Client: I have a nanobody designed against a helix-turn-helix protein from Curtobacterium.

Target: MSASTGELAAVGIDVGAQKPAVARALVCIEARYRGRLTEPEIAAASGYSKRGLQEAFQRDLGIPPSAVVRLLRLHRARTMILANPYQPVGTAAAASGIPHFGRFSGYYRAQYGETPSDTAHAARARLPV

Starting nanobody: QVQLQESGGGLVQAGGSLRLSCTTSGFTFRGLPESWFRQAPGEEREFVGAIYWPNGKTDYADSVKGRFTISRDNAKNTFYLQMNSLKTEDTAVYYCARGIDPYGSSEIGVWGQGTQVTVSS

The predicted pose of the binder on its target:
Amino acid sequence: MSASTGELAAVGIDVGAQKPAVARALVCIEARYRGRLTEPEIAAASGYSKRGLQEAFQRDLGIPPSAVVRLLRLHRARTMILANPYQPVGTAAAASGIPHFGRFSGYYRAQYGETPSDTAHAARARLPV
Amino acid sequence: QVQLQESGGGLVQAGGSLRLSCTTSGFTFRGLPESWFRQAPGEEREFVGAIYWPNGKTDYADSVKGRFTISRDNAKNTFYLQMNSLKTEDTAVYYCARGIDPYGSSEIGVWGQGTQVTVSS
């Protein structure tokens, strides 16, 4: 198994510390989170039933598979905002696989303690003139 | 199994200080916000403050701003609540939590067992 993957490590997940089935599910999520990704697809990649997948993620990570997908999407959106803080923040959300912008801002604030627009504003302030 | 354990509660005189610790175990994931809540007898649990991943931004309830500080030690899987200038109304059971959203957006959280803080006059 990989020692780590960059995006999973960036959201605080150590793939190398996981049991093989959970690691397979995480690799599947990292590869596919930007597009449509269904829970059956994640379960199939891991060798778990849908219920088994939920139980394994709750036991080993303390969050469900859908929350891992969301964390990766939020991380990508944040990375895109920091890299290009003048683009509309909704563009970064859409490119990261986030299906509904209204919920994006709420989840983003819950994760980072600031809105996507706050991130963009702070990043503009750090750019050279 | 993800578990949170508070420590550092106890009896303290008004005006005094106390530091609570919350140690996490049984998990390999660290990328969620970490927070403190409190509950006095007969009252609903209320938000005290949070520290966010990865930049360490903090947020506090108005009733504790300037007196309480949250910090994190990732190497020890521990986060802290430093409580200064304690008042009798700070008396409560204090709970640490992980992934609990003070704005009501998320249901993925884990709670600690609680530790009693009693502030005497």
């Amino acid at each position: 198994m990989s020692a780590s993957t960059g995006e999973l490590a960036a959201v605080g997940i150590d793939v190398g510390a996981q049991k093989p089935a959970v690691a397979r599910a995480l690799v599947c999520i990292e590869a596919r989170y930007r597009g449509r990704l269904t829970e059956p697809e994640i379960a199939a990649a891991s060798g778990y039933s849908k219920r088994g997948l939920q139980e394994a993620f709750q036991r080993d990570l303390g969050i469900p598979p859908s929350a891992v997908v969301r964390l990766l999407r939020l991380h990508r959106a944040r990375t895109m905002i920091l890299a290009n803080p003048y683009q509309p923040v909704g563009t970064a959300a859409a490119a990261s696989g986030i299906p509904h912008f209204g919920r994006f801002s709420g989840y983003y604030r819950a994760q980072y303690g600031e809105t996507p627009s706050d991130t963009a504003h702070a990043a503009r302030a750090r750019l050279p003139v | 199994q993800v578990q949170l354990q508070e420590s550092g509660g106890g009896l303290v005189q008004a005006g005094g200080s106390l530091r609570l610790s919350c140690t996490t175990s049984g998990f390999t994931f660290r990328g969620l916000p970490e927070s403190w809540f409190r509950q006095a007898p007969g009252e609903e649990r209320e938000f005290v403050g949070a520290i966010y991943w990865p930049n360490g931004k903090t947020d506090y309830a108005d009733s504790v701003k300037g007196r309480f500080t949250i910090s994190r030690d990732n190497a020890k899987n521990t986060f802290y609540l430093q409580m200064n200038s304690l008042k009798t109304e700070d008396t409560a059971v204090y709970y640490c939590a992980r992934g609990i959203d003070p704005y009501g957006s998320s249901e993925i959280g884990v709670w600690g067992q609680g530790t009693q803080v009693t502030v005497s006059s």

How does it sit?

Consultant: All structures and outcomes here are computed predictions, with nothing measured in an assay. Numbering runs sequentially along each chain, without an antibody scheme, and residues are the binder's unless marked as the target's.

In CDR1, F29 lies against target G12, I13, I63 and L71, a largely nonpolar patch, while G31 and P33 meet target Q111. CDR2 rests on target Y112 and G113, where a helix ends. CDR3 reaches target R109 and A110 on that helix, and also the area around target P64.

Client: Round one is G31L. This CDR1 glycine makes a backbone hydrogen bond to target Q111. What happens to affinity?

Consultant: Predicted affinity holds steady, so the starting design remains our baseline, the best so far. Leucine keeps the hydrogen bond and adds contact with target V11 and G12. Accommodating its bulk may offset that gain.

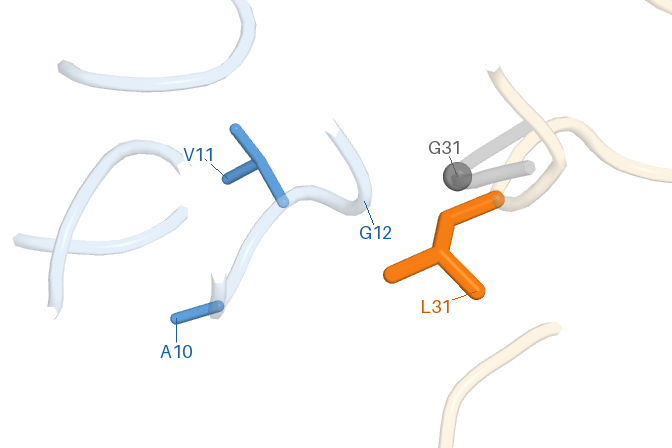
G31L near target A10, V11 and G12, with the old side chain gray, the new one orange and target residues blue. Throughout, dashed lines are the polar contacts of just the one model drawn; the text goes by what most predictions agree on, which may be fewer bonds.

Client: In CDR3, D101 rests against target A110. How does D101Y stack up against the baseline?

Consultant: Roughly level in predicted binding, so it isn't kept. Tyrosine still touches only target A110, suggesting that the larger ring finds nothing more to use.

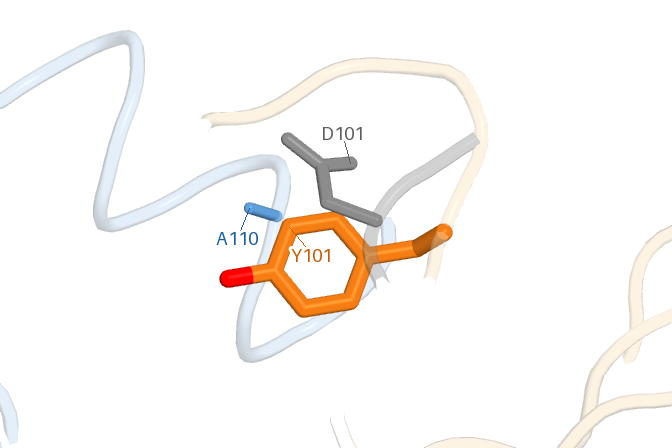
D101Y beside target A110.

Client: Y52 in CDR2 touches target Y112 and G113. Does Y52F damage the interface?

Consultant: No, it is predicted to benefit binding, and it becomes the baseline. Phenylalanine spans target A110, Q111, Y112 and G113. Dropping the hydroxyl may let the ring settle closer against the helix end. Other contacts shift too: binder D59 gains a salt bridge with target R109, while T28 and R30 lose hydrogen bonds to the target.

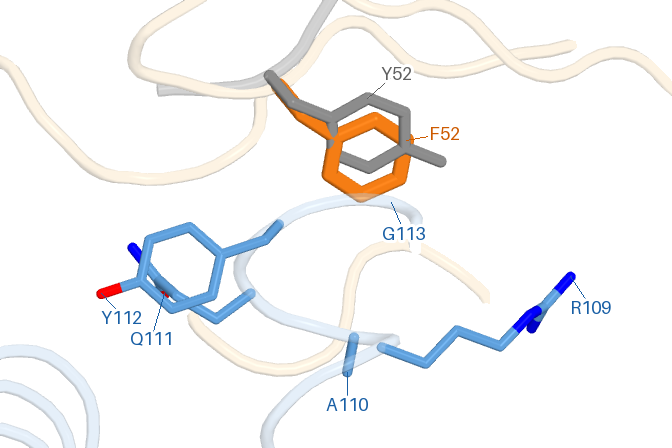
Y52F with target R109 through G113.

Client: L32 in CDR1 sits against target I63 and L71. Does binding rise after L32H?

Consultant: No, predicted binding falls sharply, and leucine stays. Histidine only grazes target I63 and Q111. The salt bridge to target R109 goes, as does G109's backbone hydrogen bond to target Q58. A polar ring probably suits this greasy patch poorly.

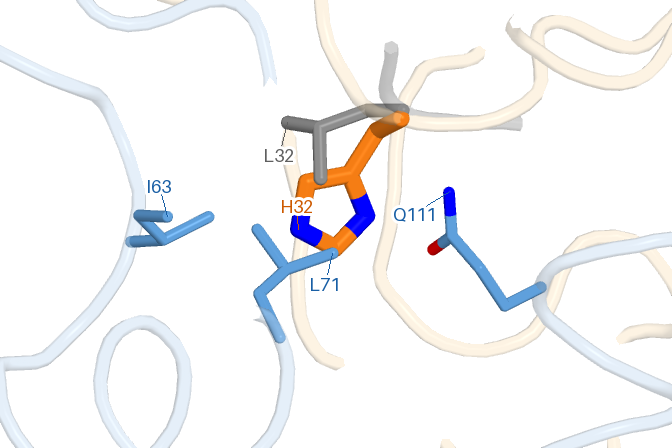
L32H among target I63, L71 and Q111.

Client: Its neighbor P33 leans on target Q111. Does P33L make the nanobody bind better?

Consultant: No, it is predicted to bind far worse, so the swap is dropped. Leucine merely brushes target A110, and hydrogen bonds gained elsewhere don't compensate. Proline's ring restricts the backbone, which may hold CDR1 in a useful shape.

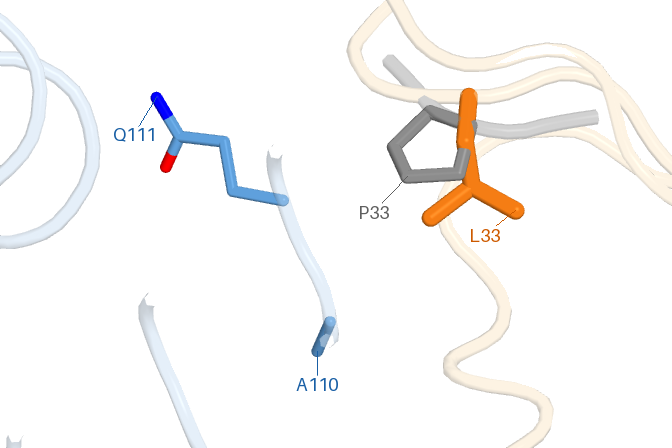
P33L beside target A110 and Q111.

Client: I108 in CDR3 contacts target P64. What happens to affinity with I108T?

Consultant: It holds steady in the prediction, and the baseline stands. Threonine still meets target P64. L32 loses target L71 and I100 loses target A67, while D101 regains target A110. This position seems to tolerate a smaller, more polar branched residue.

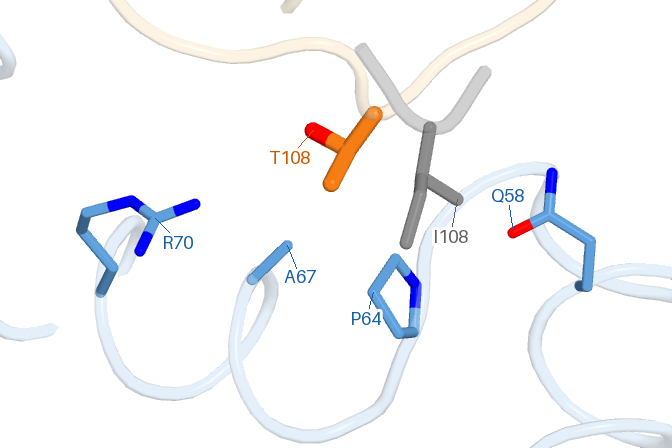
I108T with target Q58, P64, A67 and R70.

Client: Back to G31 and its backbone hydrogen bond to target Q111. How does G31A compare with the baseline?

Consultant: Ahead of it on predicted binding, so the baseline is now Y52F+G31A. Alanine preserves the bond and nestles against target V11 and L71, though F29 loses target L61 and L32 loses target L71. Since leucine brings no benefit here, a methyl group may be about all the space rewards.

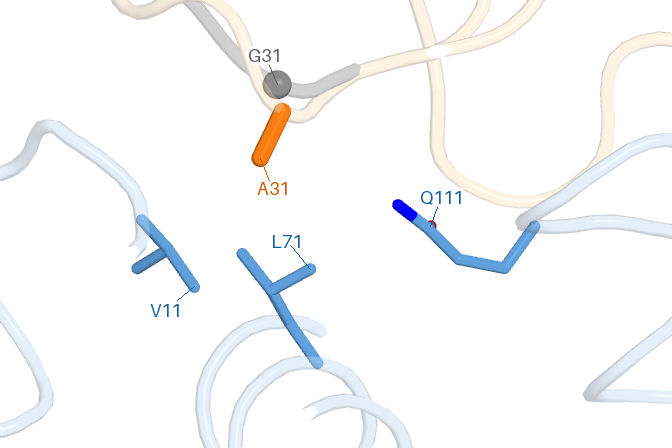
G31A among target V11, L71 and Q111.

Client: P33 still touches target Q111 in this new baseline. Does P33L harm the interface here?

Consultant: Yes, binding is expected to suffer badly, and proline stays. This time leucine keeps the contact with target Q111, but V2 and F27 lose target L61, and P54 loses target R78. Those scattered losses support the idea that proline positions the surrounding structure.

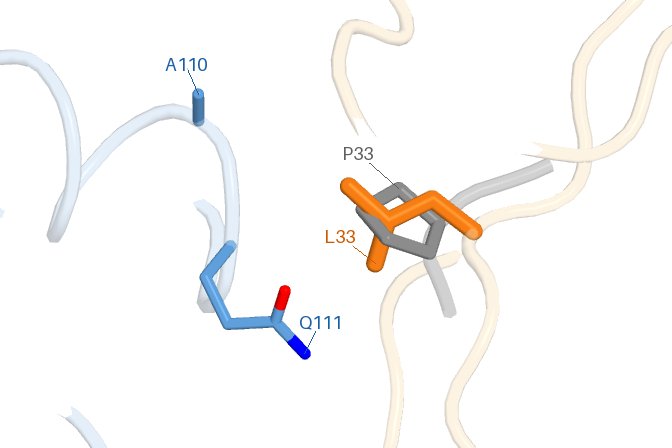
P33L with target A110 and Q111.

Client: D101 lies against target A110 in this baseline. Does binding rise after D101N?

Consultant: Yes, predicted binding rises, and D101N joins the baseline. Asparagine keeps that contact, yet A31 loses target L71, and both D59 and Y103 lose target R109. The contacts don't explain the gain. A small neutral side chain may suit the spot, but removing the charge can't be the whole story, since tyrosine gives no gain on the starting design.

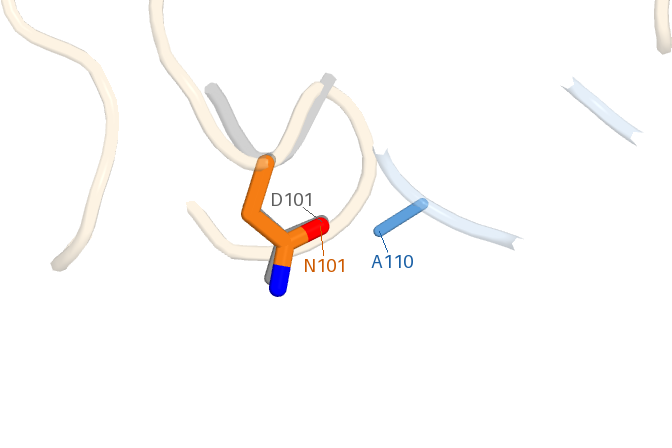
D101N next to target A110.

Client: F52 covers target A110 through G113. Does F52D improve binding?

Consultant: No, it is predicted to bind far worse, and it is discarded. There is no reliable placement of the nanobody, so no new contacts can be described. A short, charged side chain probably can't replace the ring's broad surface and is costly to bury.

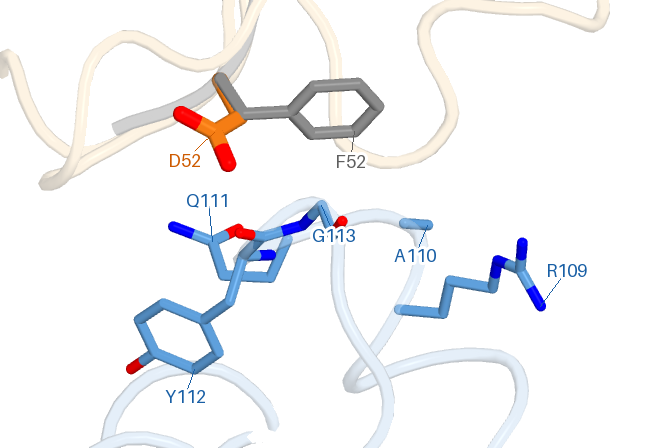
F52D with target R109 through G113.

Client: P54 in CDR2 rests on target R78 and Y112. What does P54G do to affinity?

Consultant: Computed affinity falls steeply, so proline remains. Glycine makes no lasting contact, although N55 gains a hydrogen bond to the backbone of target Y112. The swap likely costs both packing surface and loop rigidity.

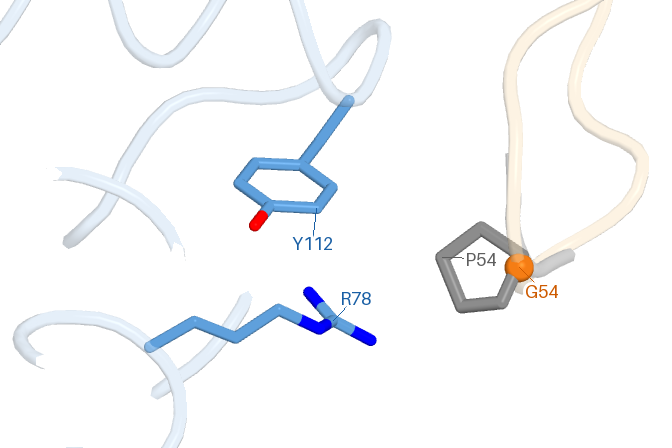
P54G near target R78 and Y112.

Client: F52M replaces the ring lying across target A110 through G113 with methionine. How does it measure up to the baseline?

Consultant: Far behind on predicted binding, so F52 stays. Methionine reaches only target Y112 and G113, and W53, P54 and N101 each lose a contact. Regaining the salt bridge to target R109 doesn't rescue it. Being hydrophobic seems insufficient here, and the flat, rigid ring probably matters.

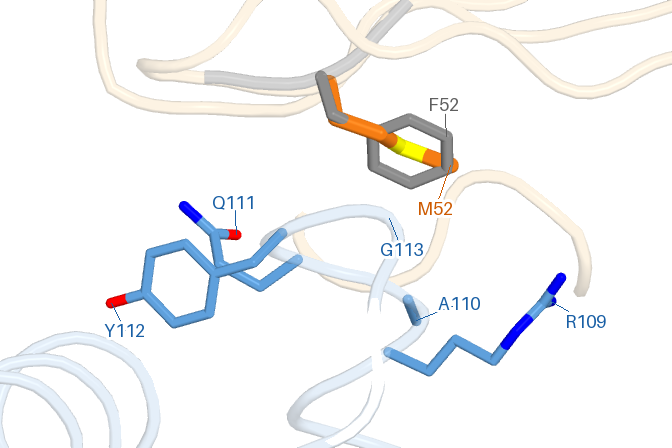
F52M alongside target R109 through G113.

Client: F29 in CDR1 now touches target G12, I13 and I63. Does F29V damage the interface?

Consultant: No, binding is predicted to hold, and the baseline is unchanged. Valine meets target I13 and L61, A31 gains a backbone hydrogen bond with target V11, and D59 pairs with target R109. These adjustments may make up for the smaller side chain.

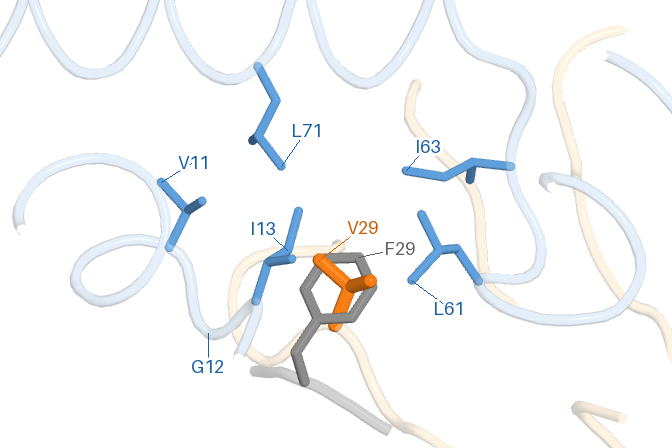
F29V among target V11, G12, I13, L61, I63 and L71.

Client: Nearby, F27 leans against target L61. Does binding go up with F27A?

Consultant: No, it falls in the prediction, and the swap isn't kept. Alanine has no steady contact with the target, probably because it is too short. F29 picks up target L61, but that apparently isn't enough.

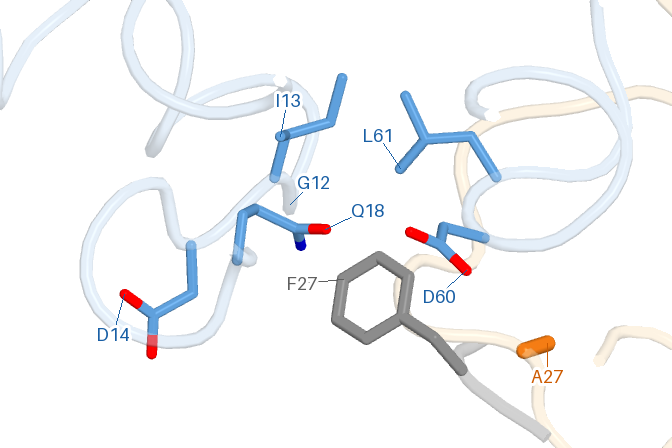
F27A with target G12, I13, D14, Q18, D60 and L61.

Client: V110 in CDR3 sits against target G62. Does V110Q bind better?

Consultant: No, it is predicted to bind worse, so valine stays. Glutamine only skims target Q58 and G62. A31 regains target L71, but F52 loses target A110. A compact nonpolar group likely fits against the target's glycine better than a long polar one.

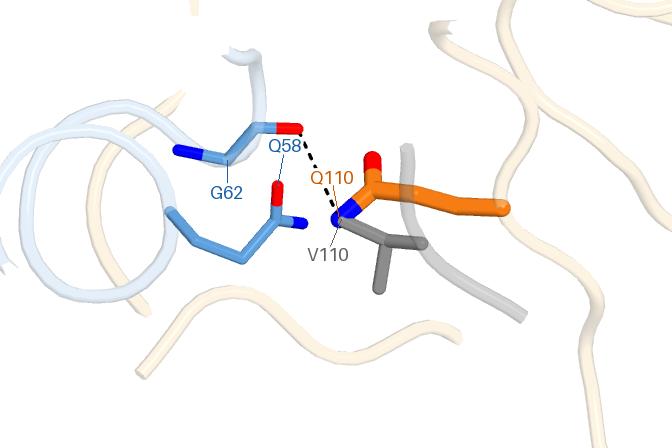
V110Q near target Q58 and G62.

Client: Which design comes out best overall?

Consultant: Y52F+G31A+D101N. It is predicted to bind far better than the start, with a confidently modelled interface.

Its sequence: QVQLQESGGGLVQAGGSLRLSCTTSGFTFRALPESWFRQAPGEEREFVGAIFWPNGKTDYADSVKGRFTISRDNAKNTFYLQMNSLKTEDTAVYYCARGINPYGSSEIGVWGQGTQVTVSS

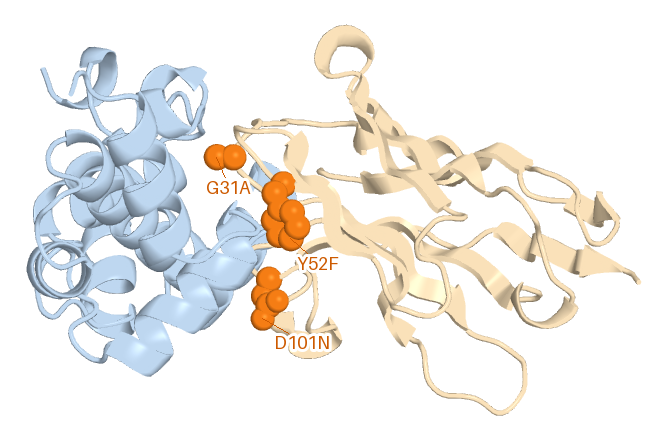
The final complex, with the target pale blue, the binder pale orange and the side chains changed by Y52F+G31A+D101N as orange spheres.

Client: So what does this target want from a binder?

Consultant: The predictions favor close, mostly nonpolar packing on two areas. At the helix end spanning target A110 to G113, they favor phenylalanine at binder position 52, supported by prolines at 33 and 54 and a small neutral amide at 101.

On the patch around target V11, I13 and L61 to I63, they favor alanine at 31, leucine at 32, a large hydrophobic residue at 27 and compact valine at 110. Positions 29 and 108 are more forgiving, accepting valine and threonine respectively.

They argue against aspartate or methionine at 52, replacing either proline, polar substitutes at 32 or 110, and trimming 27 to alanine. Extra bulk at 31 or 101 brings no predicted benefit. The salt bridge to target R109 seems dispensable, since the best design does without it.